Target, the bacterial copper chaperone PCu(A)C: MMRKLMLAAAMLLPLSAMAEVKVVDAWIPEAPPNAQAMAAFMVMENDEDKEVKVLSAFAPGFNTIELHKSVEVDGMHKMIKQDAFVIPSMGSLTLKPGSYHIMLIGVQDPRPKAGDVIPVRLDFADGKQMTVQVPVKKRADMMQRMENMQKMQGH

Starting binder: EDDRFVVIFFFWPDDDDDDDEDVVVFFYVEGPGRPEDNPDLLKKLEDFFLDLAKKHGLKLDVSVRDQ

Predicted structure:
């Protein structure tokens, strides 16, 4: 009995100590009912004295998950697929609109709604993984107003 | 045709107002064939949504994808 209890305690401690990054402020904006893609945003903080790389991600309910960076070209931002996210030594990487993000492509049923939590797995270059519980947040009121204005112009 | 493409548009607020970080909405458009076969359609879509973003003080991000 003592050996099994000690093993359980040891497994809890090493698991917590092996997280590659600290993730804060994770969120996914709720998409319109017919949207075929969604995006995940977060801040990844690296307290190691070496860079950390995320090579891929996975989330249930989507066909394809990609790492993207938005770059401005001629007054328009274009999303460019990335082979990795690089978090600097003793630094951070911010995923936010207009910058880096995780693109969630091919939305399956049941479609995510505000209040849902989506587990997003991050796969690191050293073979480690972590899962982030990412809440889906309501759409912004501004875009709802744009949709309403389009309907009013439809005669 | 069997091939289809998707264009994804993200709208988000201008950086000057941090209080509106959660203003992100997606539009998507499906079209037949490949993106390179539809340059006029792509141009029209991009111009339309860019103009819409400018009218509402929003930024626009675009992704064009094969299916």
């Amino acid at each position: 009995m003592m050996r099994k209890l000690m093993l359980a305690a040891a497994m809890l401690l090493p698991l917590s100590a092996m997280a590659e990054v600290k993730v804060v402020d994770a969120w996914i904006p709720e998409a319109p009912p017919n949207a075929q893609a969604m995006a995940a945003f977060m801040v990844m903080e690296n307290d190691e004295d070496k860079e950390v790389k995320v090579l891929s991600a996975f989330a249930p309910g989507f066909n394809t998950i990609e790492l993207h960076k938005s770059v401005e070209v001629d007054g328009m931002h274009k999303m460019i697929k990335q082979d990795a996210f690089v978090i600097p030594s003793m630094g951070s990487l911010t995923l936010k609109p207009g910058s880096y993000h995780i693109m969630l492509i091919g939305v399956q049923d049941p479609r995510p709604k505000a209040g849902d939590v989506i587990p997003v797995r991050l796969d690191f270059a050293d073979g480690k993984q972590m899962t982030v519980q990412v809440p889906v947040k309501k759409r912004a009121d501004m875009m709802q107003r744009m949709e309403n204005m389009q309907k009013m112009q439809g005669h | 045709e069997d091939d289809r493409f998707v264009v994804i548009f993200f709208f988000w607020p201008d950086d000057d107002d941090d209080d509106d970080e959660d203003v992100v909405v997606f539009f998507y458009v499906e079209g037949p064939g490949r993106p390179e076969d539809n340059p006029d359609l792509l141009k029209k879509l991009e111009d339309f949504f860019l103009d819409l973003a400018k009218k509402h003080g929003l930024k626009l991000d675009v992704s064009v994808r094969d299916q």

The site spans target strands bearing Ala37, Ala39, Met76, His77, Met79 and Met103, loops around Gln36 and Pro97, and a helix carrying Met142 and Met146. The binder meets it with three strands, a loop and a helix. The structures here are modeled, so every effect on binding is a prediction. Each variant is built on, and compared with, the best design so far, called the reference.

Problem: What does L52Q do in the binder's helix?

Solution: Predicted affinity is essentially unchanged, and the reference stays. Leu52 packs against target Met146, whereas Gln52 lies against target Met149. This position seems not to require a hydrophobic side chain.

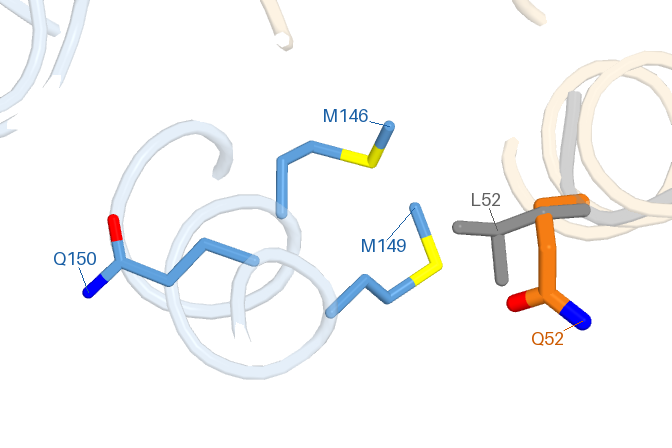
L52Q near target Met146 and Met149, with the old side chain gray, the new one orange and target residues blue. Each close-up shows one of several predicted models, with close polar atoms joined by dashes; the text counts only contacts that most of the models share.

Problem: How does V62P fare in the binder's third strand?

Solution: Predicted affinity falls, so Val62 stays. Valine touches target Met76 and forms backbone hydrogen bonds with target His77 and Met79. The variant cannot be placed reliably, probably because proline lacks the amide hydrogen needed for this strand pairing.

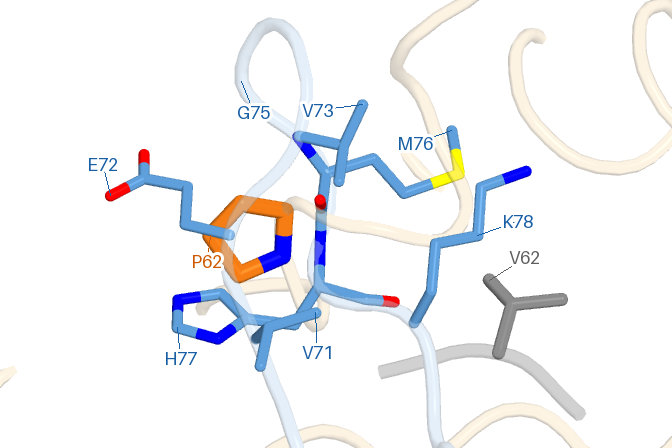
V62P laid onto the reference's pose, beside target Met76, His77 and Lys78.

Problem: What follows from W12F in the binder's first strand?

Solution: The variant is superior by the score and becomes the reference. Phe12 keeps the tryptophan's contacts with target His77, Pro97 and Gly98. The smaller ring may fit more comfortably, though the contacts alone do not explain the gain.

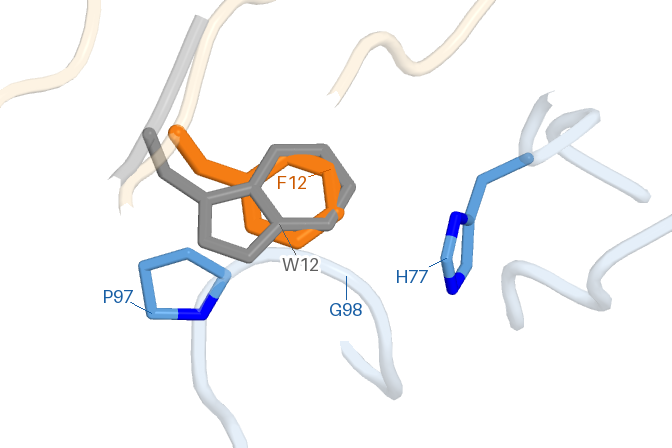
W12F with target His77, Pro97 and Gly98.

Problem: What is the effect of Y28S in the binder's second strand?

Solution: Predicted affinity rises, and Ser28 is carried forward. Tyrosine only rests against target Gln36, while serine also hydrogen-bonds to its backbone. A short polar side chain plausibly suits this target loop because it can sit close to the main chain.

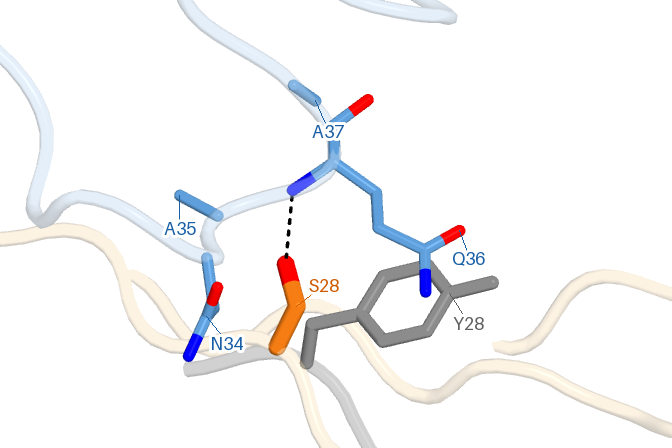
Y28S beside target Ala35, Gln36 and Ala37.

Problem: How does V23L affect the binder's loop?

Solution: It is predicted to be tolerated, without displacing the reference. Valine and leucine both touch target Ala140, so the extra carbon seems to add little.

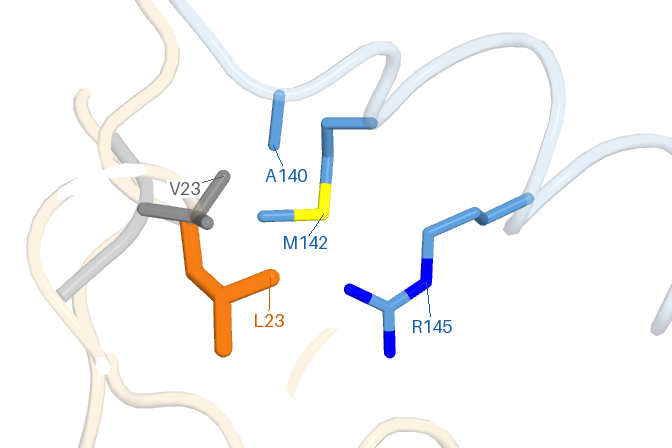
V23L near target Ala140, Met142 and Arg145.

Problem: What happens when F10Y in the binder's first strand joins L58M and S63T in its third?

Solution: The combination is predicted to diminish binding and is dropped. Tyr10 trades phenylalanine's contacts with target Phe41 and Pro97 for target Met79 and His101. Met58 reaches target Met142, where leucine grazed target Met146, and Thr63 keeps serine's contact with target Met79. Binder Ile8 also leaves target Met103. The new hydroxyl may suit its largely nonpolar surroundings poorly, but no replacement is tested alone.

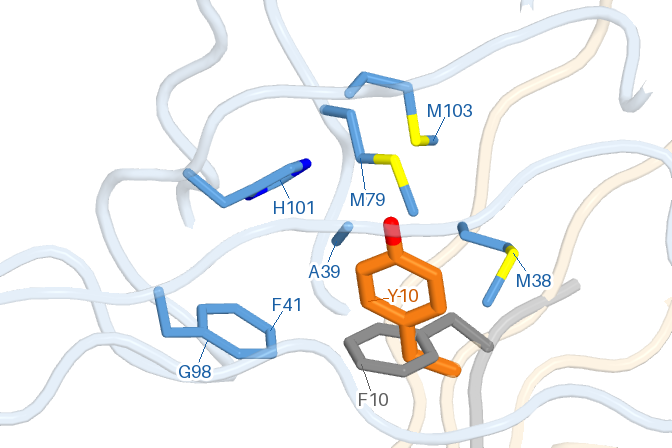
F10Y among target Phe41, Met79, His101 and Met103.

Problem: What does D61A do in the binder's third strand?

Solution: Predicted affinity holds level, and the reference stays. Alanine gives up aspartate's hydrogen bond to target Ser70 but still sits against target His77 and Met79. That bond appears dispensable.

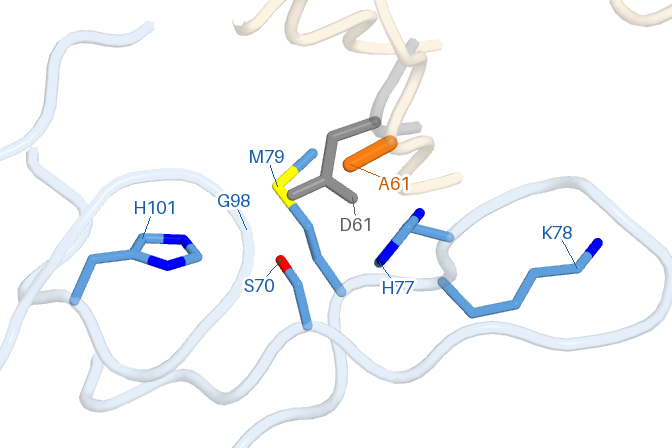
D61A with target Ser70, His77 and Met79.

Problem: And what does D61F do at the same position?

Solution: Predicted affinity falls sharply, and the variant is discarded. No dependable binding arrangement emerges. Since aspartate and alanine both fit against target His77 and Met79, the likely difficulty is too little room for a ring.

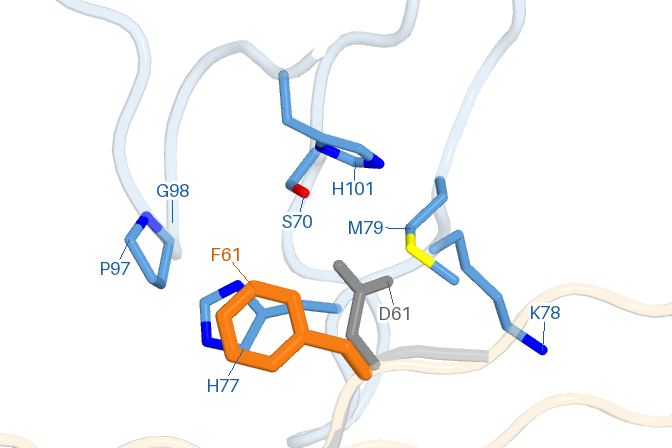
D61F with target Ser70, His77, Met79 and His101.

Problem: How do E21D, L50D and L60F fare together in the binder's loop, helix and third strand?

Solution: They are predicted to be severely damaging and are not kept. Neither acid at position 21 engages the target steadily, and Asp50 loses leucine's light touch on target Gly75 and Met76. Leu60 packs on target Met76 and pairs its backbone with target His77, whereas Phe60 merely brushes His77. Disrupted strand pairing is a plausible cause, though the other replacements may contribute.

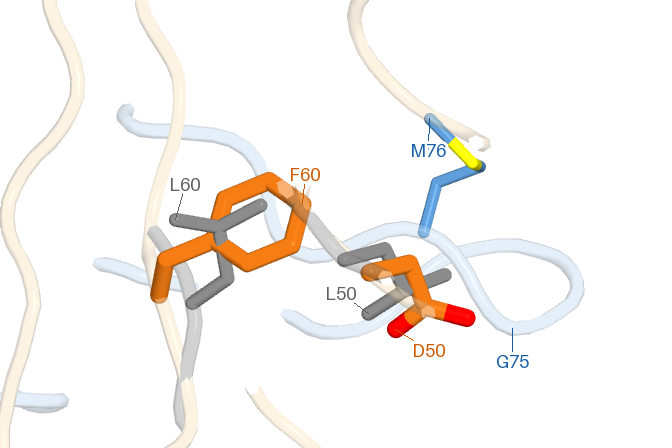
L60F and L50D near target Gly75 and Met76.

Problem: What comes of I8L and F12L in the binder's first strand, with D61T in its third?

Solution: The variant is far inferior by the score, so the reference stands. In the reference, Ile8 touches target Ala37 and Met103, Phe12 meets target His77, Pro97 and Gly98, and Asp61 bonds to target Ser70. The variant has no trustworthy placement, leaving it unclear which change of shape matters.

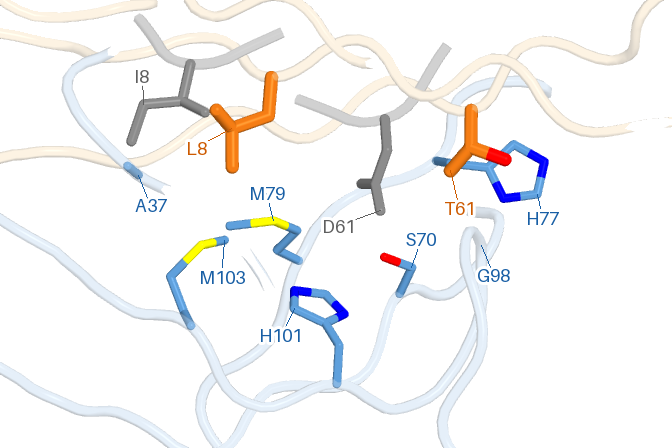
D61T and I8L with target Ala37, Ser70, His77 and Met103.

Problem: What results from pairing I8V and L58I in the binder's first and third strands?

Solution: Predicted affinity decreases, and neither is retained. Val8 still touches target Ala37 and Met103, and Ile58 meets target Met142 instead of grazing target Met146. Binder Phe26 loses target Met103. Valine may fill this hydrophobic patch less fully, but its effect cannot be separated from that of L58I.

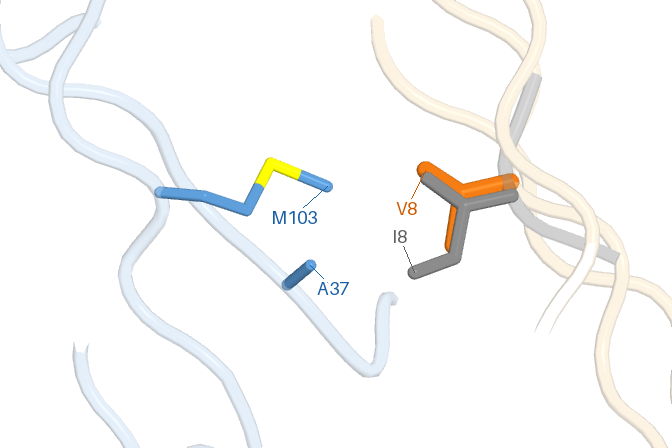
I8V beside target Ala37 and Met103.

Problem: How does I8S fare on its own?

Solution: It is predicted to diminish binding, so Ile8 remains. Serine loses target Met103 and hardly reaches target Ala37. Binder Phe26 also slips away from target Ala39 and Met103. A small polar group probably leaves this nonpolar patch poorly covered.

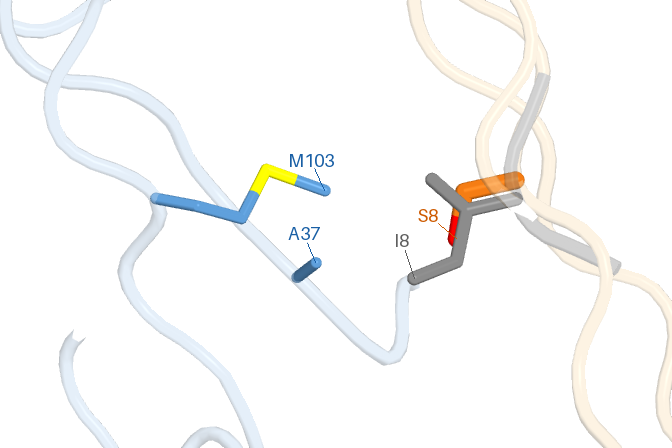
I8S beside target Ala37 and Met103.

Problem: What happens with F10M in the binder's first strand, plus L60V and D61A in its third?

Solution: Predicted affinity increases, and all three enter the reference. Met10 keeps target Pro97 and exchanges target Phe41 for Met79. Val60 preserves leucine's packing on target Met76 and backbone bond to target His77, while Ala61 again gives up target Ser70. D61A alone was neutral, which suggests a role for methionine's flexibility, valine's preference for strands, or the combination.

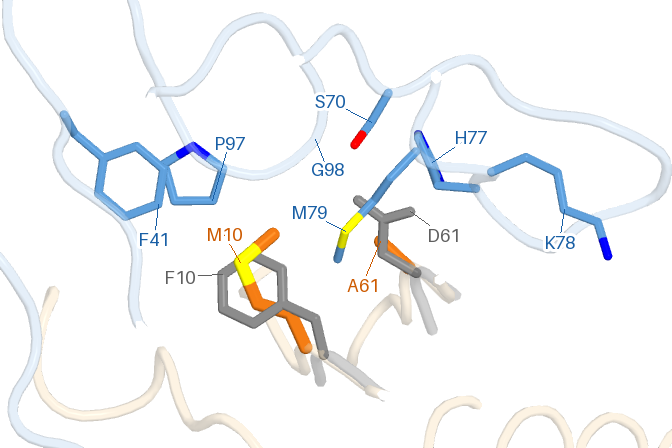
D61A and F10M among target Phe41, Ser70, His77, Met79 and Pro97.

Problem: How do F26V in the binder's second strand and L52F in its helix act together?

Solution: The pair is predicted to be advantageous and makes the new reference. Val26 retains target Ala37 and Met38 but releases target Ala39 and Met103. Phe52 loses leucine's contact with target Met146 and finds no lasting substitute. Meanwhile, binder Met10 gains target Phe41 and His101, and binder Val24 also reaches that phenylalanine. Removing the ring at 26 may let its neighbors settle, though neither replacement can be credited alone.

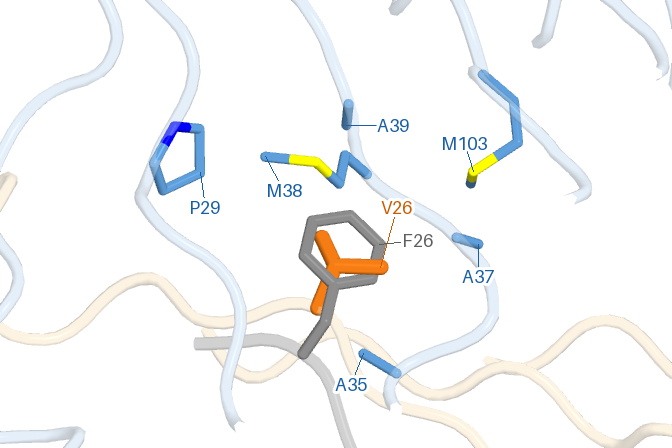
F26V near target Ala37, Met38, Ala39 and Met103.

Problem: What is the effect of I8K in the binder's first strand?

Solution: Predicted affinity drops steeply, and Ile8 stays. The model finds no convincing way to seat the variant. Lysine would put a charge where isoleucine covers target Ala37 and Met103, so, as with serine, a mismatch with the nonpolar surface is likely.

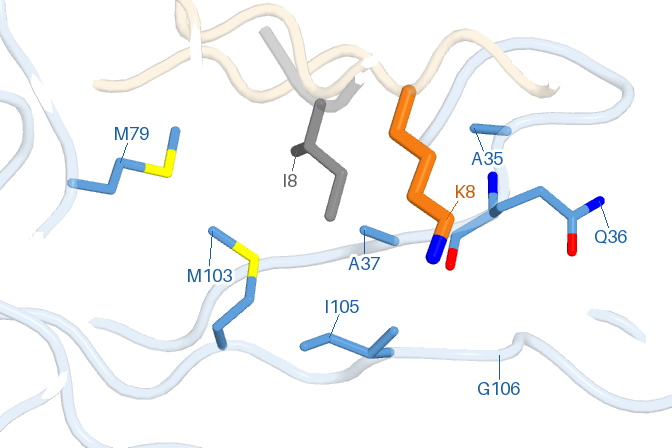
I8K laid onto the reference's pose, near target Ala37 and Met103.

Problem: What follows from M10L, E21P and F52L in the binder's first strand, loop and helix?

Solution: This variant is inferior by the score and is set aside. Leu10 keeps target Phe41 and Met79 but loses target Pro97 and His101. Pro21 still touches target Trp27 but lacks the backbone hydrogen bond that Glu21 now makes to target Arg139. Leu52 regains target Met146. The losses may outweigh that recovery, but their shares are unknown.

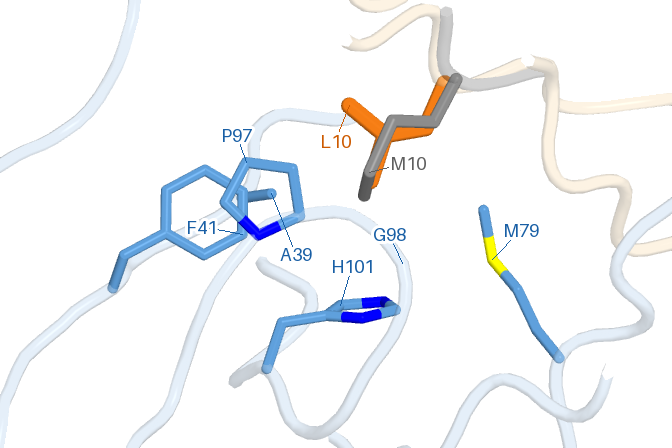
M10L among target Phe41, Met79, Pro97 and His101.

Problem: How do F12Y, E21L and L58I fare in the binder's first strand, loop and third strand?

Solution: Predicted affinity falls, leaving the reference in place. Tyr12 keeps target Pro97 and Gly98 but loses target His77, as does the backbone of binder Val60. Leu21 retains target Trp27 without the bond to target Arg139, and Ile58 presses more closely on target Met142. Weakened anchoring at His77 could explain the result, though no replacement is isolated.

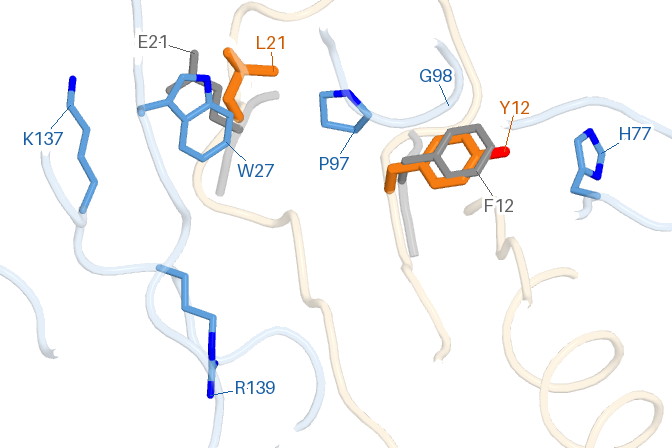
F12Y and E21L with target Trp27, His77, Pro97 and Arg139.

Problem: What comes of V24W, S28W and H56E in the binder's loop, second strand and helix?

Solution: Together they are predicted to be damaging and are not adopted. The binder shifts, and Trp24 lies along the target helix from Met142 to Met149, abandoning valine's contacts with target Trp27, Phe41 and Pro97. Trp28 loses target Gln36. Where histidine had no steady partner, Glu56 forms a salt bridge with target Arg145 and a hydrogen bond with target Asn148. Binder Ile8 and Met10 lose packing, so the new helix contacts apparently fail to repay those surrendered.

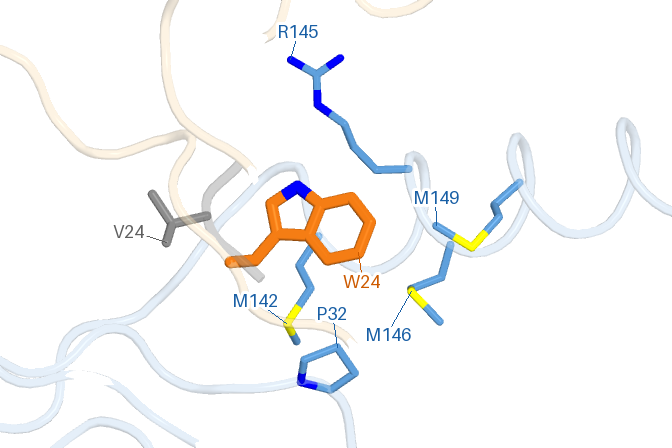
V24W, with the old binder laid onto the new pose, beside target Met142, Arg145, Met146 and Met149.

Problem: What does L50Y do in the binder's helix?

Solution: Predicted affinity is about the same, and Leu50 stays. Both side chains rest against target Met76, suggesting room for a ring but no benefit from it.

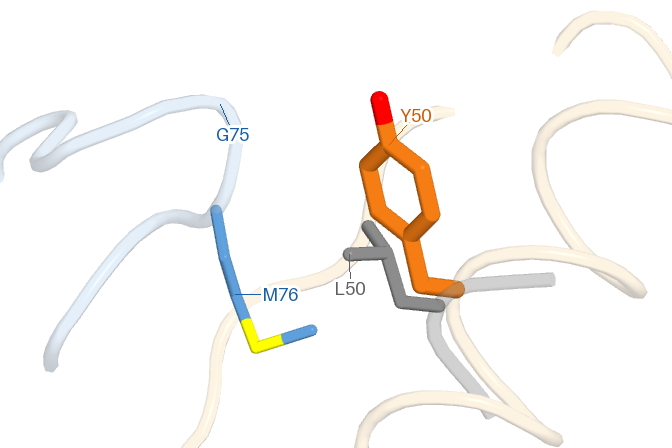
L50Y near target Gly75 and Met76.

The best design overall carries F10M, W12F, F26V, Y28S, L52F, L60V and D61A. It is far superior to the start by the score, and its interface is modeled with confidence.

Final binder: EDDRFVVIFMFFPDDDDDDDEDVVVVFSVEGPGRPEDNPDLLKKLEDFFLDFAKKHGLKVAVSVRDQ

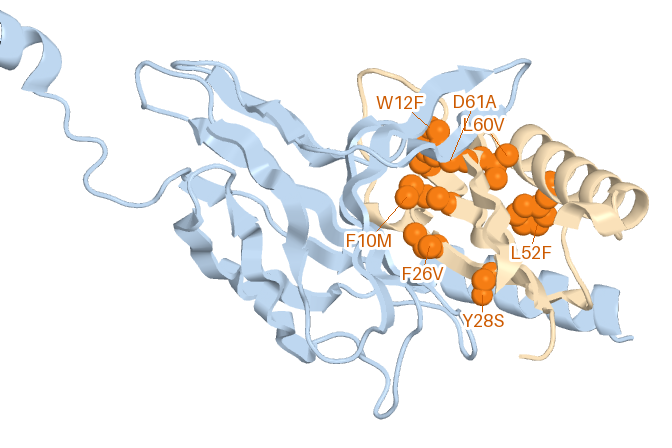
The final complex, with the target pale blue, the binder pale orange and side chains that differ from the start as orange spheres.

The predictions favor a binder whose third strand pairs with the target backbone, through Val60 and Val62 against target His77 and Met79. Between them, position 61 needs a small side chain such as alanine or aspartate. The first strand supplies hydrophobic cover: Ile8 on target Ala37 and Met103, Phe12 on target His77, Pro97 and Gly98, and, with evidence only from combinations, Met10 among target Phe41, Met79, Pro97 and His101. In the second strand, serine at 28 is favored for bonding to the backbone of target Gln36, and compact valines at 24 and 26 fit the best modeled arrangement.

The predictions argue against proline at binder position 62, a bulky ring at 61, and a small polar or charged residue at 8. Binder positions 23, 50 and 52 each tolerate a replacement. Across these variants, preserving strand pairing and snug packing appears to matter more than adding bulk or contacts with the target's helix.